Researcher: What surface does this nanobody cover on its target, ribonuclease VapC from Actinomycetes? These are the starting sequences.

Target: MIALDASVLIAVLRSADPHHDAALGVFERDDEFVAHTLTLAEVLTGAVRTGQDQELVDLFTRLGIQELGRLENEALRLARLRAETPLKLPDCCVLLAAESQLAALATFDARLAATAAGRGVSVIGG

Starting nanobody: DVQLVESGGGLVHPGGSLRLSCAASGRTLIGYALGWFRQAPGKDREFVAAIWWTSGSTYYADSVQGRFTISRDNDKNSVYLQMNSLKPEDTAVYYCAAIEFFGDLYDPDDYLYWGRGTQVTVSS

Predicted complex (target, then binder):
Amino acid sequence: MIALDASVLIAVLRSADPHHDAALGVFERDDEFVAHTLTLAEVLTGAVRTGQDQELVDLFTRLGIQELGRLENEALRLARLRAETPLKLPDCCVLLAAESQLAALATFDARLAATAAGRGVSVIGG
Amino acid sequence: DVQLVESGGGLVHPGGSLRLSCAASGRTLIGYALGWFRQAPGKDREFVAAIWWTSGSTYYADSVQGRFTISRDNDKNSVYLQMNSLKPEDTAVYYCAAIEFFGDLYDPDDYLYWGRGTQVTVSS
Repeated sequence: MIALDASVLIAVLRSADPHHDAALGVFERDDEFVAHTLTLAEVLTGAVRTGQDQELVDLFTRLGIQELGRLENEALRLARLRAETPLKLPDCCVLLAAESQLAALATFDARLAATAAGRGVSVIGG
Repeated sequence: DVQLVESGGGLVHPGGSLRLSCAASGRTLIGYALGWFRQAPGKDREFVAAIWWTSGSTYYADSVQGRFTISRDNDKNSVYLQMNSLKPEDTAVYYCAAIEFFGDLYDPDDYLYWGRGTQVTVSS
């Protein structure tokens, strides 16, 4: 299982993104994908502005991306991550998705990658 | 990058049918839509139909709605345009093209990759 950061989702949608080919490689894996609700909302915002929001939701469904909804004690778990790491709350949501699902974390954000690795999470990208 | 090769054009009588094919290669089509545009002599390229590769959602110009059907085959990495009830007004060079998310499906200037085109001629 692979927990997805917004940087991976954005990169796969844009051929000009320097990480585009690496992002394609993430989705070519024979694996399951999960993303936190906030992470999906972040990426969907651009599609709403262009009237392509339903098409992007349909793409995520076809890619097998499961939305990770509200977790038990989520507020407290996010607060602990925010207090114990240098990450801001959006990145804490990605890390929580990876830790709670015992998943690898896919990201192109160096700070999130380093923080996740230091906590024993396998990182894809970096 | 994405390479697109059209085939299936030809000469038909009014009311006839043709099936155009567009074979894609060079890159995974996640996040792409494939579309058909056509250009009649002395006119600009016009949108005909498009399909989002991964979702399978389809879009049609009003002038072809109900007569043309766009479809895809993942195994062959190909898109098809089934053209039924052809009219002389459908005579044009038909181009396959590819576009990413956030571009305007109906605007040929937003499409990144283009095939060479295939001629369709409808005449009595």

Modeller: It covers a mostly helical patch, where the target's Leu13, Leu24, Leu56, Leu59 and Leu63 lie beside polar Gln52 and Glu55 and a loop bearing Arg14 and Ser15. Numbering is sequential along each chain, with no antibody scheme. Every structure and outcome here is predicted, and no binding has been measured. Each variant is built on and compared with the incumbent, the best design so far.

Researcher: In the binder's CDR3, Phe102 packs against the target's Leu13, Gly46 and Ala47, and its backbone hydrogen-bonds to Gln52. What does Phe102Glu do?

Modeller: The calculation strongly disfavors it, and no reliable binding arrangement emerges. A carboxylate is costly to strip of water, and this nonpolar spot probably offers little in return.

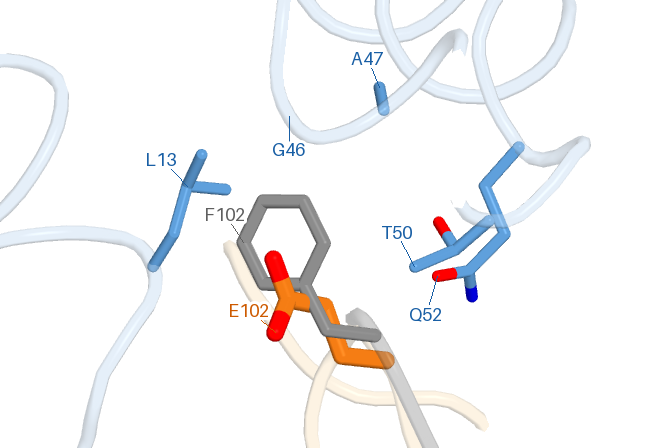
Phe102Glu near the target's Leu13, Gly46 and Ala47, with the old side chain gray, the new one orange and target residues blue. Here and below, any dashes link polar atoms that lie close in one sampled model; some don't hold up in repeat predictions, and the text doesn't count them.

Researcher: Its neighbor Phe101 lies against the target's Leu13, Gln52, Glu55, Leu56 and Leu59. How does Phe101Val fare?

Modeller: It is predicted to bind worse, and its placement is uncertain. Valine is hydrophobic too, but likely too short to span the surface that the ring covers.

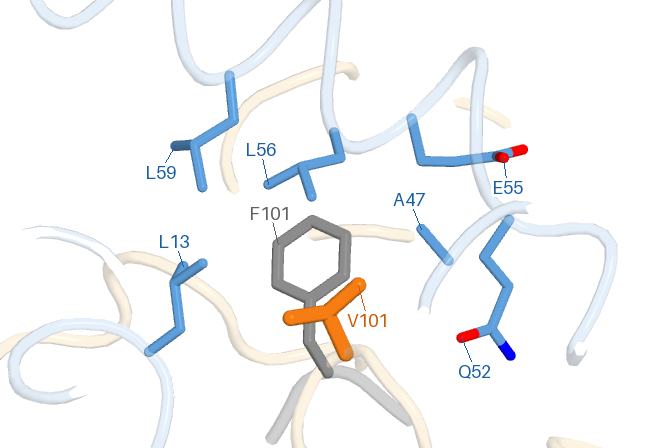
Phe101Val with the target's Leu13, Leu56 and Leu59.

Researcher: Ser57, in the binder's CDR2, only grazes the target's Glu55 and Asp58. What about Ser57Ala?

Modeller: The prediction is about level, so the starting design stays. Alanine still brushes Glu55, while the binder's Thr28 and Thr54 lose contact with the target's Glu28 and Leu63, respectively. The serine hydroxyl seems to contribute little in this arrangement.

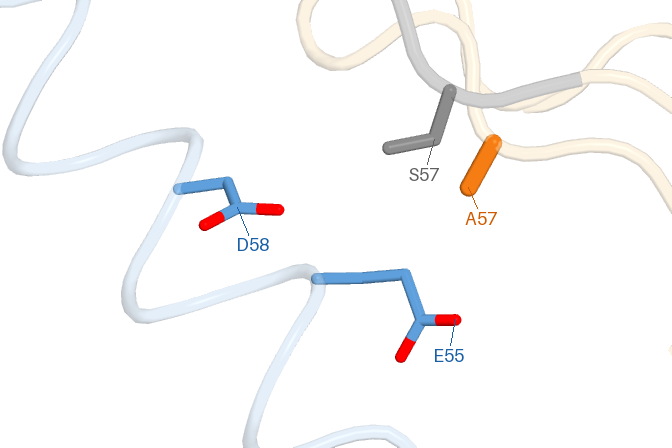
Ser57Ala beside the target's Glu55 and Asp58.

Researcher: Arg27 in CDR1 forms a salt bridge with the target's Asp21, hydrogen-bonds to His20 and rests on His20 and Leu24. What happens with Arg27Gly?

Modeller: It comes out ahead in the prediction and becomes the incumbent. Glycine makes no lasting contact, and the binder's Thr28, Ile30 and Thr54 lose their respective contacts with the target's Glu28, Leu24 and Leu63. Meanwhile, the binder's Trp52 gains packing on the target's Gln52. The contacts don't readily explain the gain, though a more flexible CDR1 might let the other loops settle better.

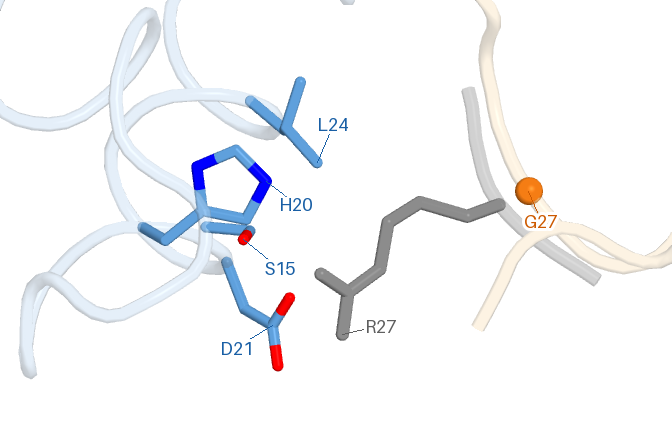
Arg27Gly near the target's His20, Asp21 and Leu24.

Researcher: Returning to Phe101, which covers the target's Leu13, Leu56 and Leu59, what is the effect of Phe101Thr?

Modeller: That variant underperforms badly in silico, with no dependable pose. Threonine is about as small as valine and adds a hydroxyl, so it plausibly suits those leucines even less.

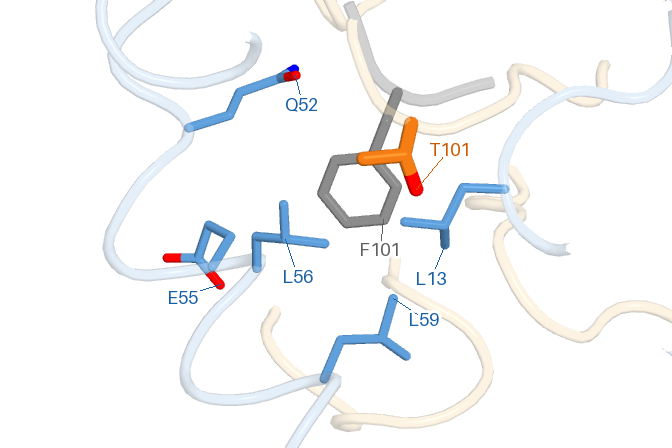
Phe101Thr amid the target's Leu13, Leu56 and Leu59.

Researcher: The binder's Trp52, in CDR2, now leans on the target's Gln52 and Glu55. What does the calculation make of Trp52Ser?

Modeller: It falls far behind, and the model cannot place the nanobody with confidence. Even polar side chains have carbon stems that a broad ring can lie against, and serine presumably gives up that packing.

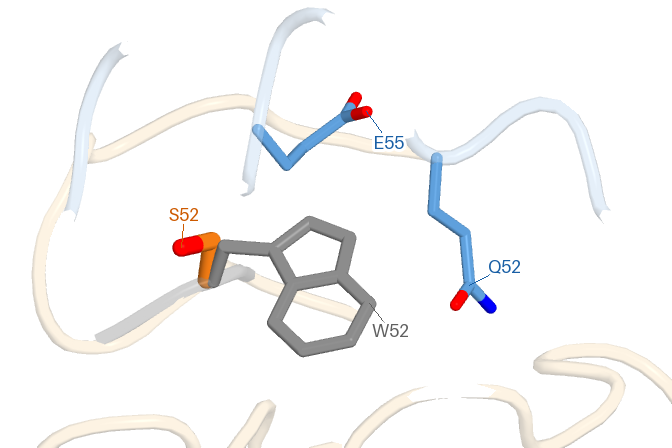
Trp52Ser overlaid on the incumbent's pose, with the target's Gln52 and Glu55.

Researcher: Gly103 in CDR3 hydrogen-bonds through its backbone to the target's Gln52. How about Gly103Lys?

Modeller: This one is predicted to bind better and takes over as incumbent, keeping Gly27. The backbone bond survives, and the binder's Phe102 gains contact with the target's Leu56. Lysine itself sits near the target's Arg14, a like charge, so attraction there can't account for the result. Replacing glycine may instead steady the loop and help seat Phe102.

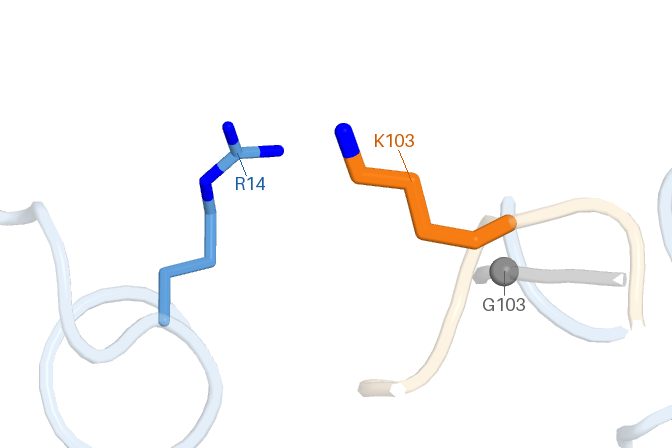
Gly103Lys near the target's Arg14.

Researcher: In this incumbent, the binder's Ser57 touches and hydrogen-bonds to the target's Glu55. Where does Ser57Lys land?

Modeller: Behind the incumbent in the prediction, even though lysine forms a salt bridge with Glu55. The binder's Thr54 gains a backbone hydrogen bond to the target's Arg62, but framework Arg72 also comes near that positive residue. This repulsion, or the cost of immobilizing a long side chain, may outweigh the new bonds.

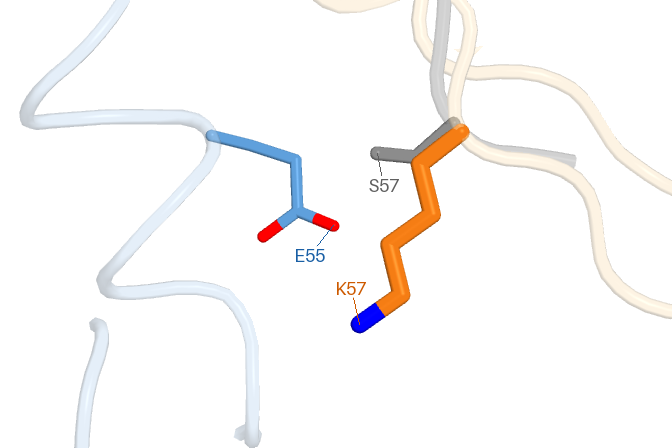
Ser57Lys beside the target's Glu55.

Researcher: Phe102 now nestles among the target's Ile10, Leu13, Gly46, Ala47 and Leu56. What follows from Phe102Trp?

Modeller: It is heavily disfavored by the calculation. Tryptophan keeps Leu13, Gly46 and the backbone bond to Gln52, but trades Ile10, Ala47 and Leu56 for Arg14 and Thr50. The binder's Arg72 again approaches the target's Arg62. The larger ring appears unable to sit in the same hollow.

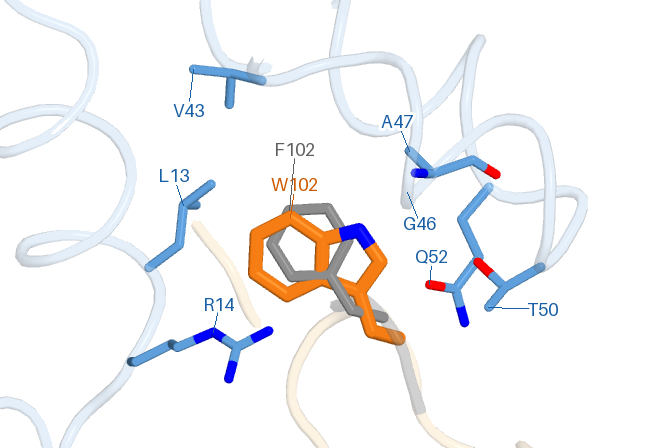
Phe102Trp with the target's Leu13, Arg14, Gly46 and Thr50.

Researcher: And Trp52Phe, where the binder's indole rests on the target's Gln52 and Glu55?

Modeller: Predicted binding is much worse. Phenylalanine touches the same residues, so the contact partners don't explain the drop. Taken with serine, it suggests that the full breadth of the indole matters, either for packing or for supporting nearby loops.

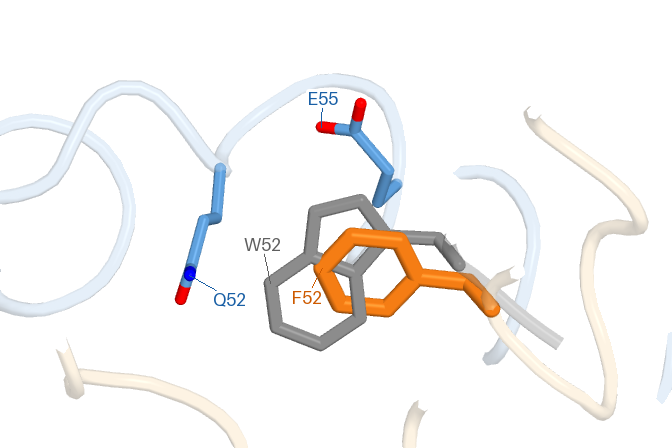
Trp52Phe against the target's Gln52 and Glu55.

Researcher: What does Phe102Ile do in the hollow by the target's Gly46, Ala47 and Leu56, where the phenyl ring sits?

Modeller: It underperforms by a wide margin in silico and yields no trustworthy pose. Hydrophobicity alone seems insufficient, perhaps because a branched side chain cannot lie against the helix as a flat ring does.

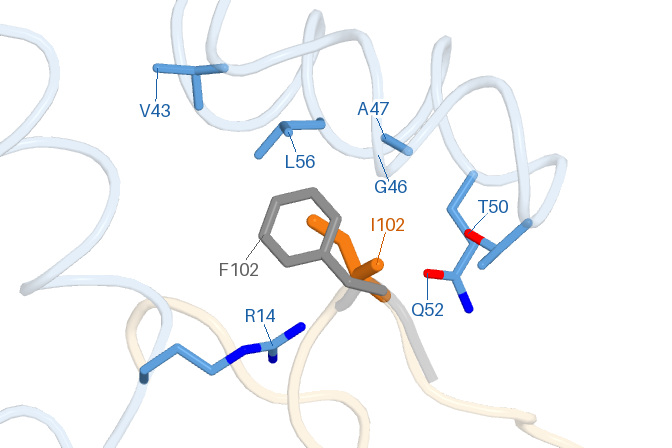
Phe102Ile near the target's Gly46, Ala47 and Leu56.

Researcher: And Phe102Ala, which leaves a methyl group in place of that ring?

Modeller: The prediction puts it far behind, again without a settled arrangement. Alanine probably leaves the hollow empty. With charged, larger, branched and smaller replacements all disfavored, this site looks closely matched to phenylalanine.

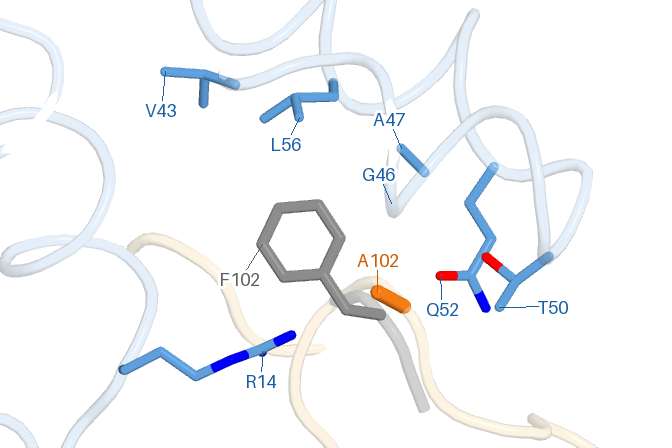
Phe102Ala near the target's Gly46, Ala47 and Leu56.

Researcher: Glu100 in CDR3 packs on the target's Arg14 and hydrogen-bonds to both the backbone and side chain of Ser15. What comes of Glu100Ser?

Modeller: The calculation disfavors it sharply. Serine only skims the target's Leu13, Arg14 and Ser15, and the hydrogen bonds disappear. The binder's Tyr32 picks up the target's Ser15, while Phe102 swaps the target's Leu56 for Arg14. Glutamate likely ties CDR3 to this loop and helps position the ring.

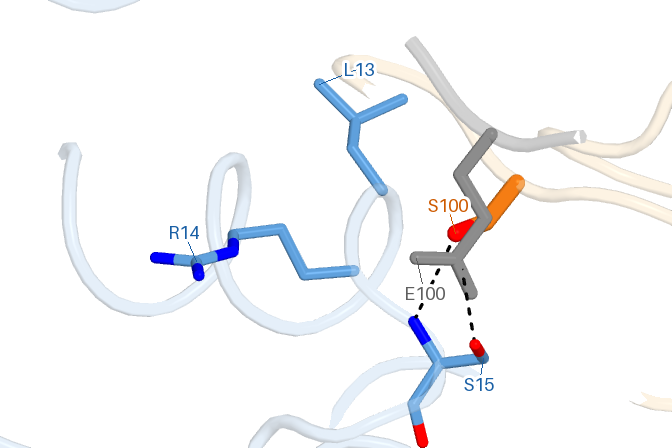
Glu100Ser beside the target's Leu13, Arg14 and Ser15.

Researcher: Glu100Asp shortens that same link to the target's Arg14 and Ser15. How does it compare with the incumbent?

Modeller: It is predicted to bind worse, though the loss is smaller than with serine. Aspartate keeps the Ser15 hydrogen bonds and adds a salt bridge to Arg14. The binder's Phe102 again comes against Arg14, so the shorter reach may pull CDR3 into a less favorable position.

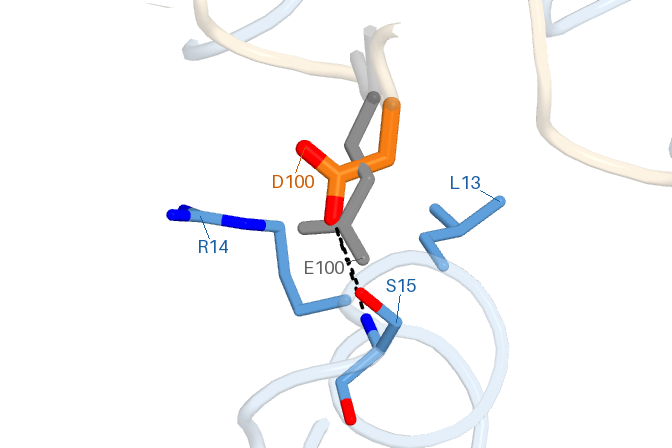
Glu100Asp beside the target's Arg14 and Ser15.

Researcher: The incumbent's Phe101 contacts the target's Leu13, Gln52, Glu55 and Leu56. What does adding a hydroxyl through Phe101Tyr do?

Modeller: It comes out behind in the prediction. The ring loses Gln52 and gains Leu59. Around the target's Glu55, the binder's Ser55 gains a hydrogen bond and Tyr59 gains packing, while Ser57 loses its packing. The binder's Arg72 also nears the target's Arg62. As with threonine, a hydroxyl may be unwelcome among these leucines.

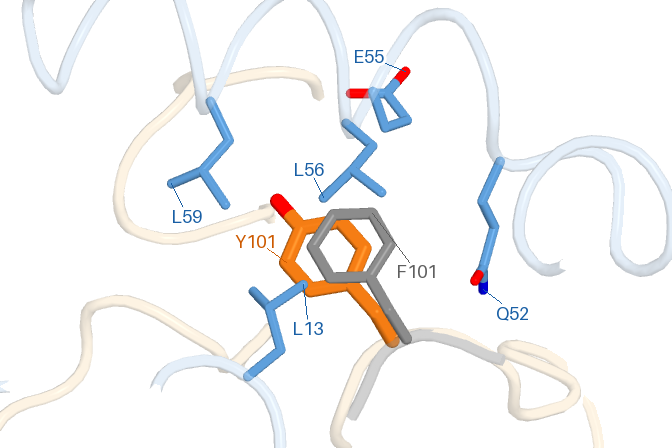
Phe101Tyr with the target's Leu13, Glu55, Leu56 and Leu59.

Researcher: The binder's Tyr59, in CDR2, hydrogen-bonds to the target's Glu55. What about Tyr59Asn?

Modeller: The calculation sees little difference, and tyrosine stays. Asparagine makes no persistent contact, the binder's Ser57 stops packing on Glu55, and its Arg72 approaches the target's Arg62. Tyrosine's bond therefore seems dispensable. That arginine pairing also appears here without a loss, so it is a doubtful explanation for the earlier setbacks.

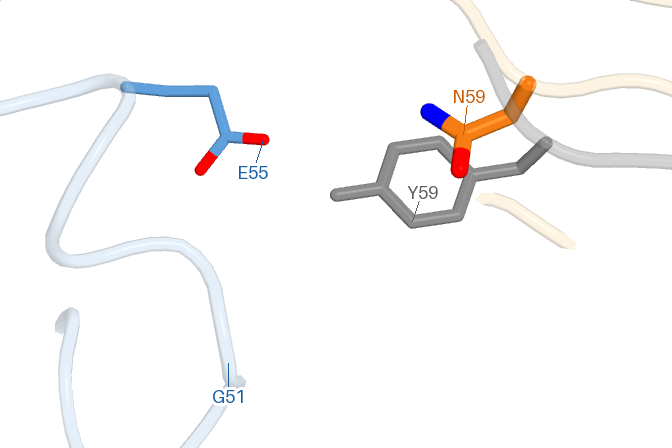
Tyr59Asn near the target's Gly51 and Glu55.

Researcher: Gly31 in CDR1 makes only glancing contact with the target's Leu13 and Leu59. How does Gly31Tyr fare?

Modeller: It outperforms the incumbent by a large margin in silico and replaces it, retaining Gly27 and Lys103. Tyrosine packs against the target's Val12, Leu24, Leu59 and Leu63. The ring likely fills a hydrophobic space that glycine leaves open, shielding it from water.

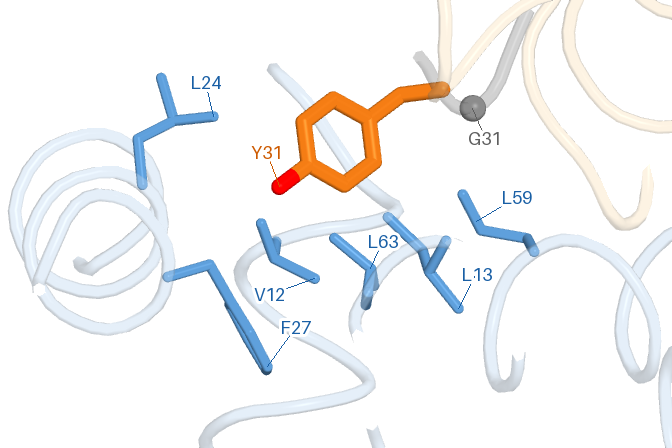
Gly31Tyr among the target's Val12, Leu24, Leu59 and Leu63.

Researcher: Next to it, the binder's Ile30 rests on the target's Leu59. What does Ile30Met change?

Modeller: The two are roughly tied in the prediction, so isoleucine remains. Methionine keeps Leu59 and also reaches Leu63. The added touch may be worth little because the binder's Tyr31 already covers that leucine.

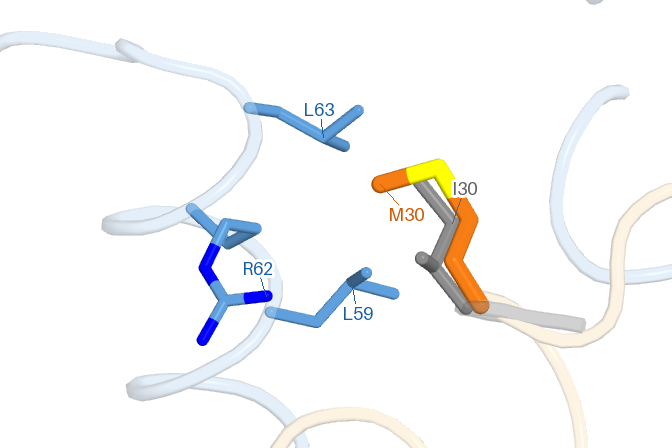
Ile30Met near the target's Leu59, Arg62 and Leu63.

Researcher: Which design is best overall?

Modeller: The one combining Arg27Gly, Gly103Lys and Gly31Tyr. It is predicted to bind far better than the start, and its interface is modelled with confidence.

Final nanobody: DVQLVESGGGLVHPGGSLRLSCAASGGTLIYYALGWFRQAPGKDREFVAAIWWTSGSTYYADSVQGRFTISRDNDKNSVYLQMNSLKPEDTAVYYCAAIEFFKDLYDPDDYLYWGRGTQVTVSS

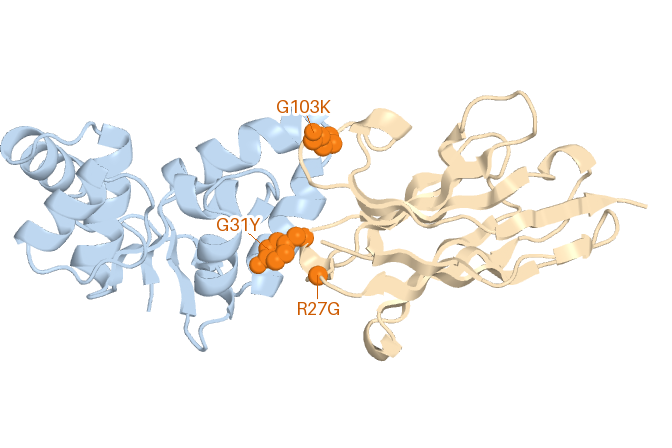
The whole final complex, with the target pale blue, the binder pale orange and side chains that differ from the start as orange spheres.

Researcher: What does this target want from a binder?

Modeller: The predictions favor well-fitted aromatic rings. On the binder, Phe102 occupies the hollow formed by the target's Ile10, Leu13, Gly46, Ala47 and Leu56, and Phe101 covers the adjoining leucines. Tyr31 fills the patch around the target's Val12, Leu24, Leu59 and Leu63, while Trp52 lies across its Gln52 and Glu55. The main polar anchor is the binder's Glu100, which appears to need both its carboxylate and its length to engage the target's Arg14 and Ser15.

The calculation also prefers glycine to arginine at binder position 27 and lysine to glycine at 103, possibly through effects on loop shape. Positions 30 and 59 tolerate the replacements tried, and 57 accepts alanine in the starting design but fares worse with lysine later.

The mutations to avoid, on these predictions, shrink the rings at binder positions 52, 101 or 102, enlarge or add polarity to those at 101 or 102, or shorten Glu100. A salt bridge alone is a poor guide: the variants that gain one come out behind, and the one that gives one up comes out ahead.